# A nanobody against the T4 late transcription coactivator

The site on the late transcription coactivator of phage T4 posed a problem of mixed chemistry. Its largely helical surface placed isoleucine, methionine and phenylalanine side chains among glutamates and lysines. A binder had to cover the greasy groups while leaving the neighbouring charges either a polar partner or access to water.

Target sequence: MTQFSLNDIRPVDETGLSEKELSIKKEKDEIAKLLDRQENGFIIEKMVEEFGMSYLEATTAFLEENSIPETQFAKFIPSGIIEKIQSEAIDENLLRPSVVRCEKTNTLDFLL

Starting nanobody: EVQLVESGGGVVQPGGSLRLSCAASGFTLSDSYNYWYRQAAGIERELIASILRKGTPFYVDSVKGRFTISRDNSENTMYLQMNSLRAEDTGLYYCASKLSRSIRSMFGSADYWGQGTLVTVSS

Predicted complex (target, then binder):
């Protein structure tokens, strides 16, 4: 069943798409915007700046709100943000014992 | 049709506590970005706390450790528990909502605002 069928390409008028097809296209467009790592970095910076979040908090919230698994962070988060997360962790360890790691399970702990 | 109604304000002594409520109708709080702002006399309205769609809270430094934002999805109501109140906490407190499911759109002016509830902290 490898033959291309006209049923796979629906003829459409000016609006072009059914309601379901428009919803799928809209979702794909939002996912494509998420692949703009530099823009994602600017959003995370703005969260840090405007809401007083740490970089770890802002990045974790960004991934969670967009339903991005933390194992895929590199696809969406620019390295400059990762460096800032790591820098925060180093400064925090200077103020607390380095063996204190309270939230480890499904976060970005593996970056620290 | 969209409505936000604050309640729970009042007069309290320094060190006291108040719990503010924000009842929402016409939309679902857990599908939006929600905020508490306050406005003291002669000062611009300032953000003090927010809660993301999935329930993660944040606070500005001046209220961290003293205020707790929370949301009851079954009542479609959010709360601000204010402890260890200080004179500088006096002001008009507003709840506000940004009706968007995208974190890219959580910034800027909120779409809807309540009328505000007055908190006075005086000795």
């Amino acid at each position: 069943m490898t033959q291309f069928s006209l049923n796979d390409i629906r003829p459409v008028d000016e609006t072009g798409l059914s309601e379901k097809e428009l919803s799928i296209k809209k979702e794909k467009d939002e996912i494509a915007k998420l692949l703009d790592r530099q823009e994602n970095g600017f959003i995370i910076e703005k969260m840090v700046e405007e809401f007083g979040m740490s970089y770890l908090e802002a990045t974790t919230a960004f991934l969670e709100e967009n339903s991005i698994p933390e194992t895929q962070f590199a696809k969406f988060i620019p390295s400059g943000i990762i460096e800032k997360i790591q820098s925060e962790a180093i400064d925090e360890n200077l103020l607390r014992p380095s063996v204190v790691r309270c939230e480890k399970t499904n976060t970005l702990d593996f970056l620290l | 049709e969209v409505q936000l109604v604050e309640s729970g304000g009042g007069v309290v002594q320094p060190g006291g506590s108040l719990r503010l409520s924000c009842a929402a109708s016409g939309f679902t709080l857990s599908d939006s970005y929600n905020y508490w702002y306050r406005q003291a006399a002669g000062i611009e309205r300032e953000l003090i706390a927010s809660i993301l769609r999935k329930g993660t809270p944040f606070y500005v430094d001046s209220v961290k450790g003293r205020f707790t934002i929370s949301r009851d999805n079954s009542e479609n109501t959010m709360y601000l528990q204010m402890n260890s109140l200080r004179a500088e906490d006096t002001g008009l407190y507003y709840c506000a909502s940004k009706l968007s499911r995208s974190i890219r759109s959580m910034f800027g002016s909120a779409d809807y605002w309540g009328q505000g509830t007055l908190v006075t902290v005086s000795s």

All structures and changes in binding described here were computed, and none was measured experimentally. Residues are numbered sequentially along each chain, without an antibody scheme.

In the starting model, the binder's CDR3 residues I103, M106 and F107 covered a hydrophobic patch formed by target I43, M47, F51 and F62. Binder Y35 and L47 also touched target F51, and binder F58 rested on target M53. Binder Y33 in CDR1 and L52, R53 and K54 in CDR2 gathered around target E65, with R53 supplying a salt bridge. Each trial was made on the best design so far, the incumbent, and compared with it.

## Trial 1: R104→S

Serine at CDR3 position 104 left predicted binding about the same, and the starting design remained the incumbent. The arginine had hydrogen-bonded to target N40 and the K33 backbone while lying against K33 and I43. Serine kept only the I43 contact, suggesting that those hydrogen bonds added little on balance.

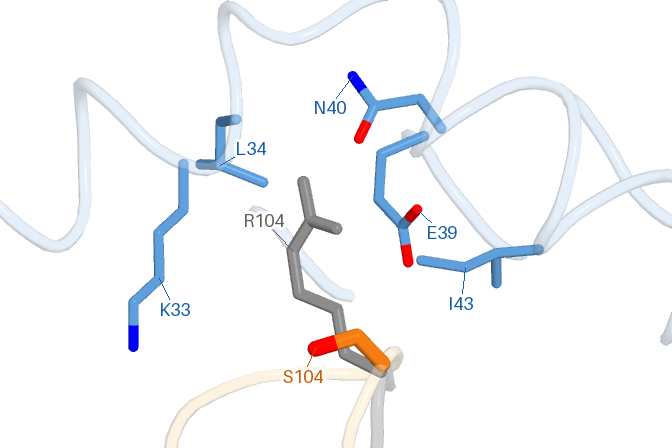
R104→S beside target K33, N40 and I43, with the old side chain gray, the new one orange and target residues blue. Here and below, any dashes link polar atoms that lie close in one sampled model; a bond that most other predictions lack is treated as absent in the text.

## Trial 2: L52→N/I103→N

These two asparagines brought a large predicted loss and were discarded. Binder L52 had leaned on target E65, and binder I103 on target M47, F62 and E65. The variant could not be placed reliably. Burying an amide against nonpolar groups is costly, a plausible explanation, although neither change was tested alone.

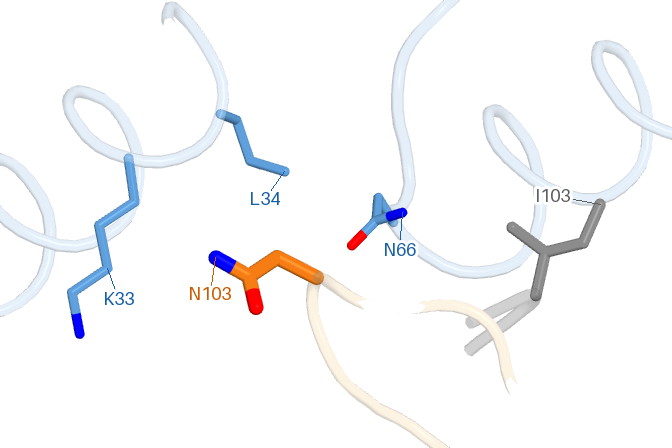
I103→N near target K33, L34 and N66, with the old binder laid onto the new pose.

## Trial 3: K54→S/M106→F

A predicted loss followed this pair, so the incumbent stood. Binder K54 had hydrogen-bonded with target E64, E65 and S67, while binder M106 touched target F51. The new arrangement was uncertain, leaving open whether the shorter serine or the more rigid phenylalanine was responsible.

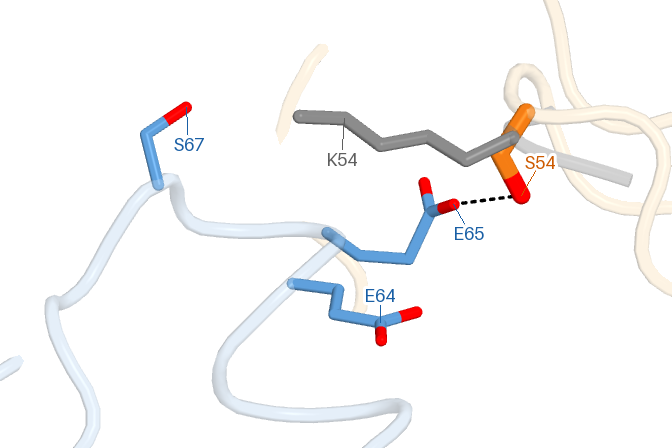
K54→S beside target E64, E65 and S67.

## Trial 4: R104→E

Reversing the charge at 104 made no appreciable predicted difference and was not kept. Glutamate gave up the arginine's hydrogen bonds, stayed against target I43 and formed a salt bridge with target K33. It also approached target E39, so attraction and repulsion may have roughly cancelled.

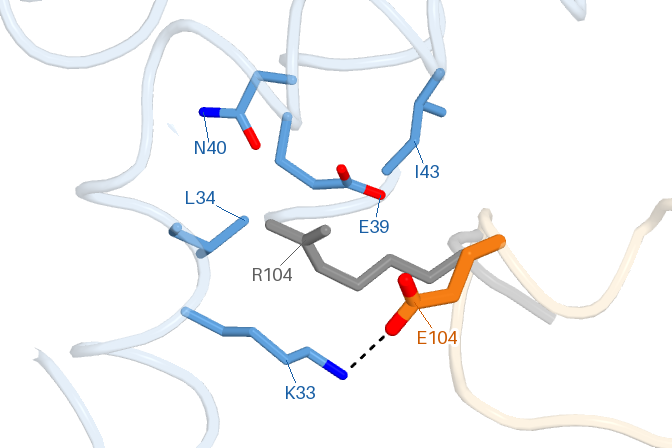
R104→E among target K33, E39, N40 and I43.

## Trial 5: K54→G/I103→L/R104→Y

Together these changes gave a predicted loss and were dropped. Glycine removed the side chain that had lain along target E64 and E65, leucine altered the shape facing target M47 and F62, and tyrosine replaced the partner of target N40. With no dependable model of the complex, their effects could not be separated.

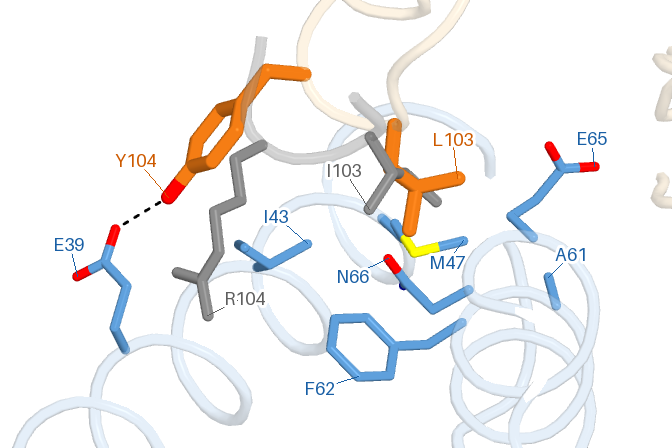
I103→L and R104→Y with target E39, I43, M47 and F62.

## Trial 6: Y33→H/F58→W/M106→L

This set, spanning all three CDRs, produced a predicted loss and left the incumbent in place. Binder Y33 had hydrogen-bonded to target E65, while binder F58 and M106 met target M53 and F51 respectively. The replacements were chemically similar, so reach and shape may have mattered, but their contacts were too uncertain to read.

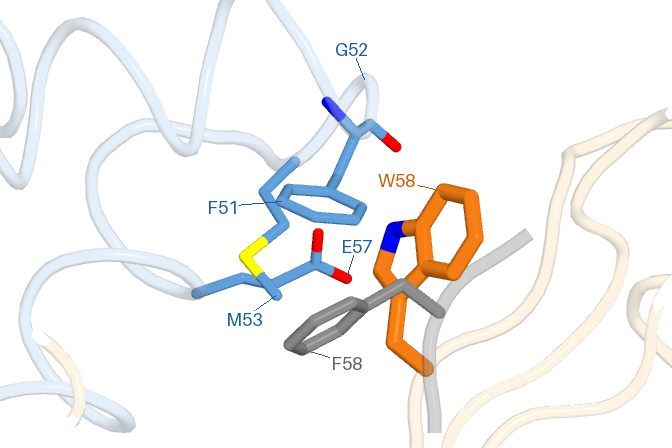
F58→W near target F51, G52, M53 and E57.

## Trial 7: K54→S/I103→L

The result was a predicted loss, and neither change was retained. The lysine had reached target S67, and the isoleucine had fitted against target M47, F62 and E65. Leucine has the same volume as isoleucine but branches farther from the backbone, which could have disturbed that fit. No trustworthy pose emerged to confirm this.

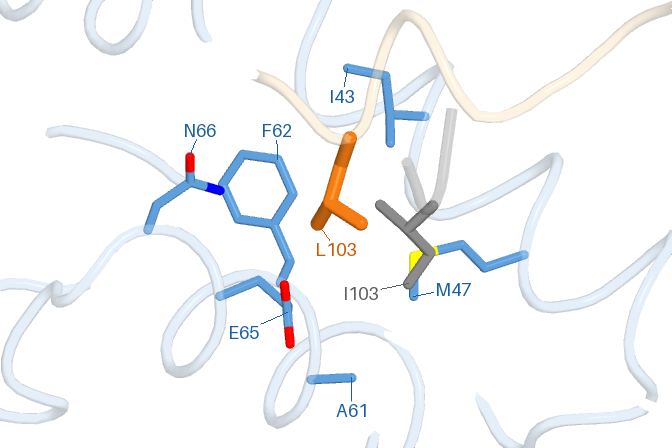
I103→L with target I43, M47, F62 and E65.

## Trial 8: Y35→V

Predicted binding was essentially unchanged with valine at this CDR1 position, and the tyrosine stayed. Its ring had touched target F51, whereas valine made no consistent contact. Binder K54 also drew away from target E64, while binder Y33 and R53 engaged target E65 further. The ring appeared dispensable, perhaps because other side chains covered F51.

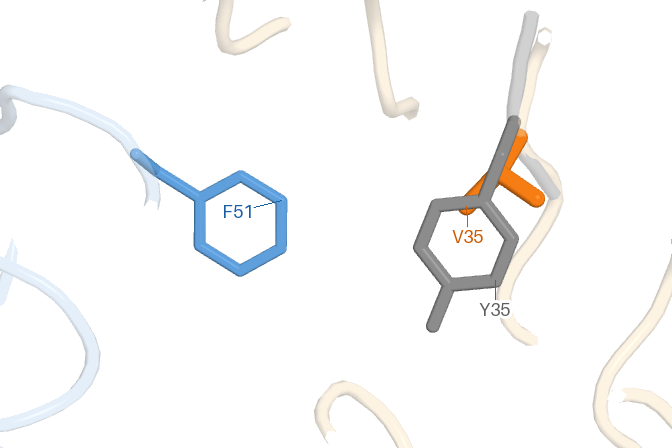
Y35→V beside target F51.

## Trial 9: K54→S

On its own, this CDR2 change was neutral in the prediction and was not adopted. Serine lost the contacts with target E64 and S67, but kept the backbone hydrogen bond to E65 and bonded to that residue through its side chain too. The losses in trials 3 and 7 therefore probably came from M106→F and I103→L, alone or in combination with the serine.

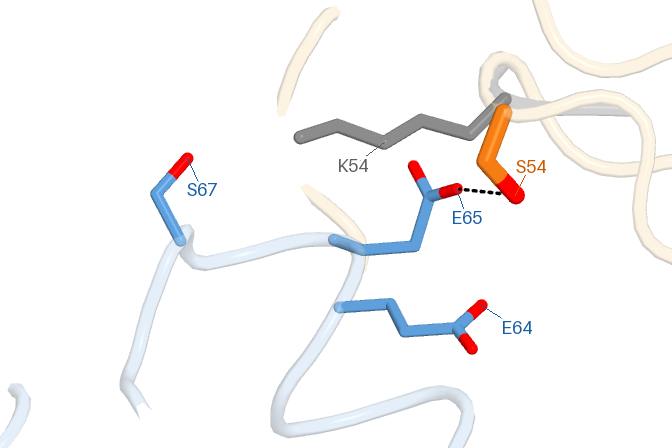
K54→S with target E64, E65 and S67.

## Trial 10: T56→Y/R104→H/F107→V

This combination ended in a predicted loss and was set aside. Binder T56 in CDR2 had only grazed target E64, and position 104 had already tolerated substitution. Binder F107, however, had spread across target I43, K46, M47 and F51. Shrinking that ring was the likeliest cause, though the change was not isolated and the new pose was unreliable.

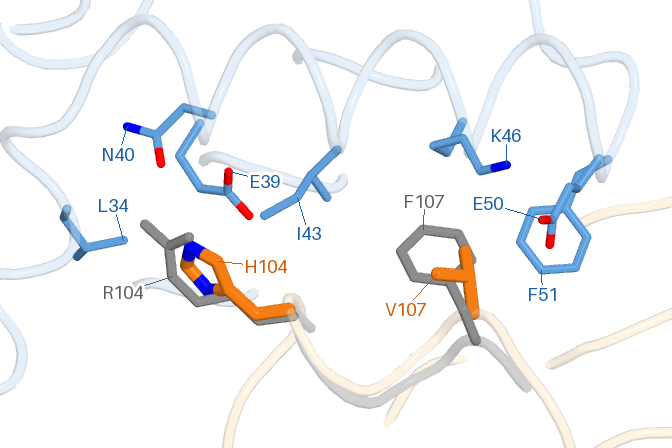
R104→H and F107→V with target N40, I43, K46 and F51.

## Trial 11: S100→A/I103→L/S109→P

These CDR3 changes yielded a predicted gain, and all three entered the new incumbent. Leucine kept target F62 but exchanged M47 and E65 for I43 and N66. Binder R104 moved from target K33 to a salt bridge with E39, and binder R53 added contacts with target E65.

Positions 100 and 109 made no persistent target contact before or after, so the contacts did not readily explain the gain. Proline restricts the backbone and may have steadied the loop.

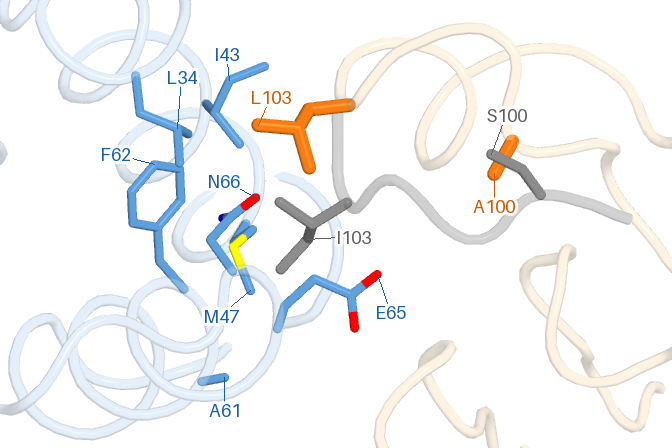
I103→L and S100→A with target I43, M47, F62 and N66.

## Trial 12: F58→A/L103→G/M106→P

A predicted loss came with these smaller residues, and the incumbent held. Alanine at 58 still touched target F51 but no longer M53, and proline at 106 preserved the contact with F51. Glycine at 103 abandoned target I43, F62 and N66 and merely brushed E30. Reduced hydrophobic coverage was a reasonable explanation, possibly compounded by altered loop geometry.

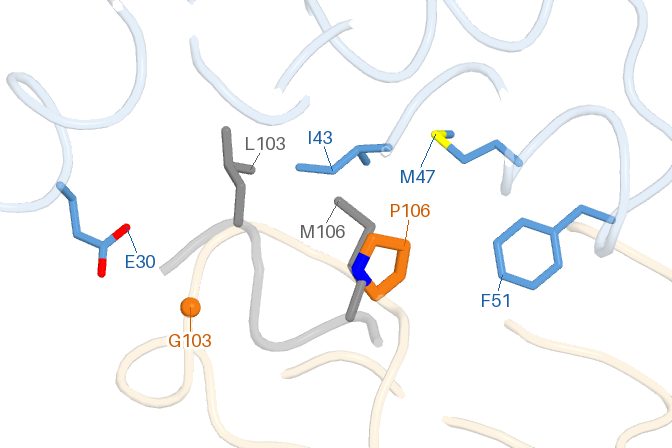
L103→G and M106→P near target E30, I43, M47 and F51, with the old binder laid onto the new pose.

## Trial 13: K54→S/F58→W/F107→D

The predicted loss here was large, and nothing was carried forward. Binder F58 had covered target F51 and M53, and binder F107 the hydrophobic patch, while serine at 54 had earlier been tolerated. The variant's placement was doubtful, but a carboxylate facing target I43, M47 and F51 would be expensive to bury. Tryptophan's bulk may also have contributed.

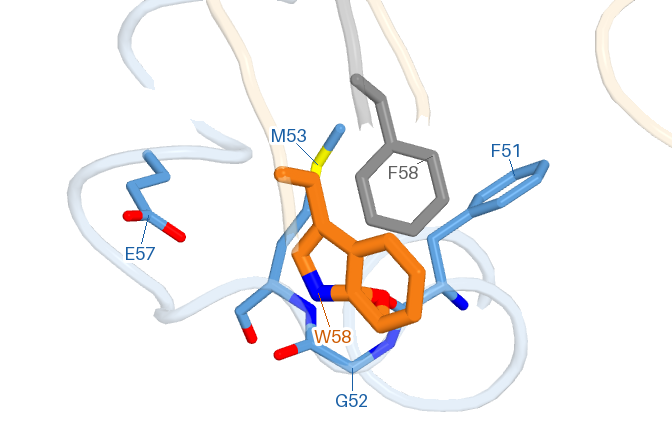
F58→W beside target F51, G52, M53 and E57.

## Trial 14: K54→Y/L103→T/R104→I

This trio was rejected with a large predicted loss. It replaced the residues that had hydrogen-bonded to target S67, nestled against target I43 and F62, and paired with target E39. The new contacts could not be established. A smaller, more polar residue at 103 fitted the pattern of trials 2 and 12, though all involved other changes.

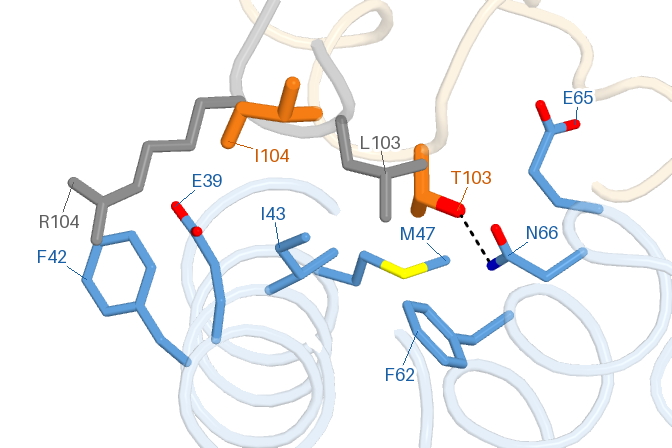
L103→T and R104→I with target E39, F42, I43 and F62.

## Trial 15: K54→S

In the current incumbent, serine again gave neither a predicted gain nor a loss, and lysine remained. As before, a hydrogen bond to target S67 was traded for one to E65, and the backbone bond to E65 survived. That main-chain interaction may have mattered more than the positive charge.

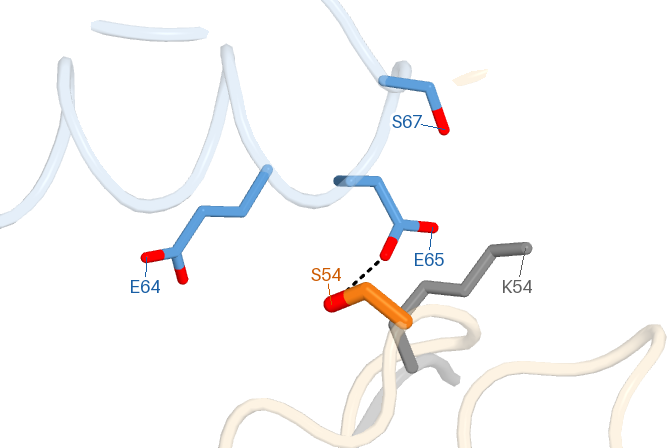
K54→S next to target E64, E65 and S67.

## Trial 16: Y35→I/K54→Y/F107→T

These changes led to a large predicted loss and were not kept. Binder Y35 had touched target F51, and binder K54 target E64, E65 and S67; both positions had accepted other substitutions. Threonine could hardly replace the F107 ring across target I43, K46, M47 and F51. Still, the pose was unresolved, and tyrosine at 54 had also accompanied the loss in trial 14.

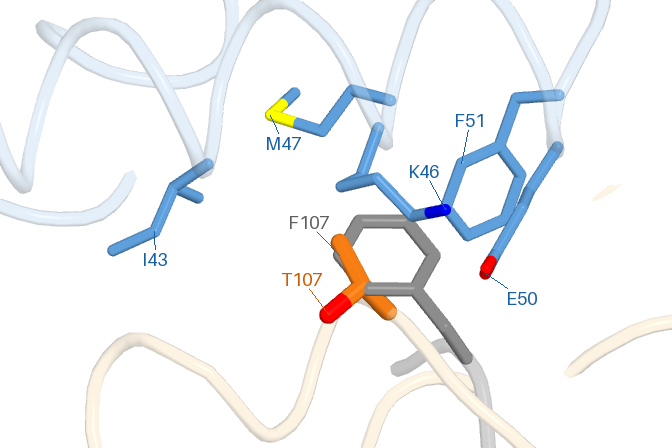
F107→T with target I43, K46, M47, E50 and F51.

## Trial 17: F58→L/A100→S

The pair delivered a predicted gain and became the incumbent. Leucine at CDR2 position 58 held target F51 and M53 and also reached M47, while binder framework residue V60 came against F51. Binder Y33 and L52 settled onto target E65. Position 100, restored to serine, still had no stable contact. A better fit of leucine among the methionines seemed likely, but it was not tested separately.

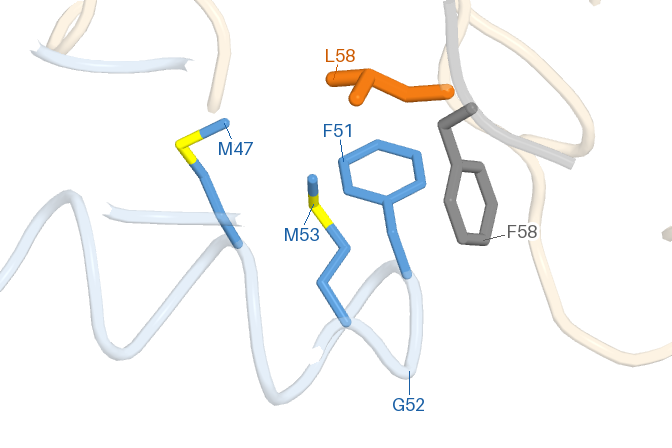
F58→L among target M47, F51, G52 and M53.

## Trial 18: K54→S/R104→Y

Predicted binding held about level, so the incumbent stayed. Serine again exchanged a hydrogen bond to target S67 for one to E65. Tyrosine surrendered the salt bridge with target E39, lay along K33, L34, E39 and I43, and hydrogen-bonded to N40 and the K33 backbone. That broader footprint brought no evident benefit.

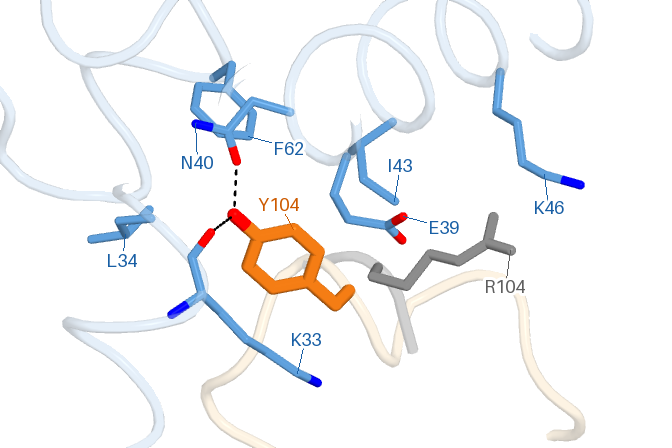
R104→Y with target K33, L34, E39, N40 and I43.

## Trial 19: L103→I

Restoring isoleucine gave a slight predicted gain, and the change was kept. Both isomers touched target I43, F62 and E65, so their partners did not explain the difference. Elsewhere, binder S50 met target F51, binder F107 met target I43, and binder R104 left I43 and bonded to target N40. Branching nearer the backbone may have seated the loop a little better.

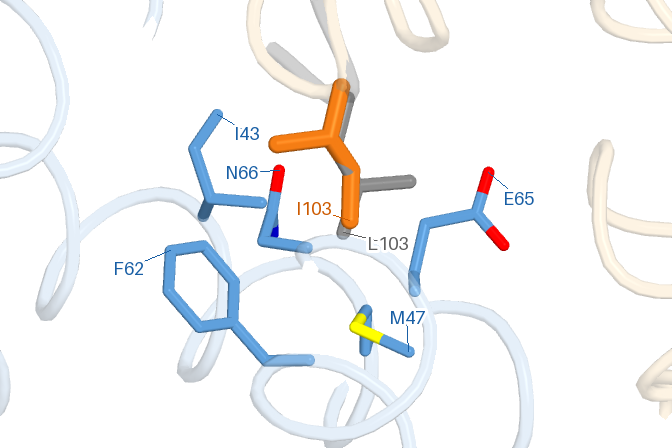
L103→I with target I43, M47, F62 and E65.

## The final design and what the target wants

The best design came from trial 19: EVQLVESGGGVVQPGGSLRLSCAASGFTLSDSYNYWYRQAAGIERELIASILRKGTPLYVDSVKGRFTISRDNSENTMYLQMNSLRAEDTGLYYCASKLSRSIRSMFGPADYWGQGTLVTVSS

It differed from the start only by F58→L/S109→P, yet showed a large predicted gain and a confidently modelled interface. Neither change was made alone, so their shares remained unknown.

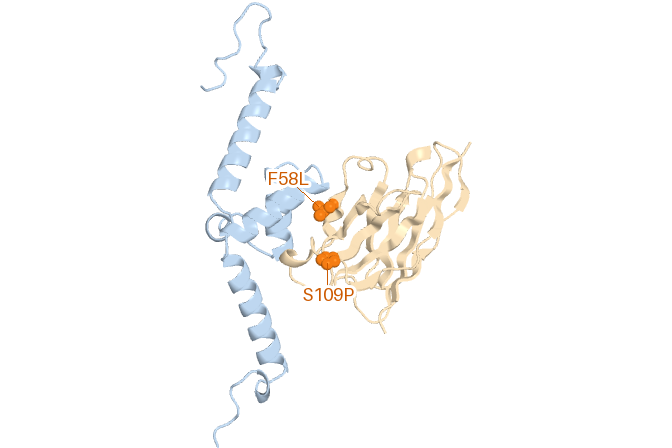
The final complex, with the target pale blue, the binder pale orange and the side chains changed by F58→L/S109→P as orange spheres.

The predictions favored hydrophobic coverage of target I43, M47, F51, M53 and F62, supplied by leucine at binder position 58, isoleucine at 103 and phenylalanine at 107, with binder L47 and V60 flanking target F51. Beside this patch, the best model kept binder Y33, L52, R53 and K54 around target E65, offering it hydrogen bonds, packing and a countercharge. Proline at 109 belonged to the favored combination despite having no lasting contact with the target.

The predictions were more permissive elsewhere on the binder, accepting valine at 35, serine at 54, and serine, glutamate or tyrosine at 104, without rewarding any of them. They disfavored every combination that put a small, polar or charged residue at 103 or 107, as well as those with tyrosine at 54, tryptophan at 58 or a replacement for M106, although all of that evidence came from grouped changes. Overall, they favored closely fitting nonpolar side chains over the target's hydrophobic patch, with the polar partners of target E65 left in place.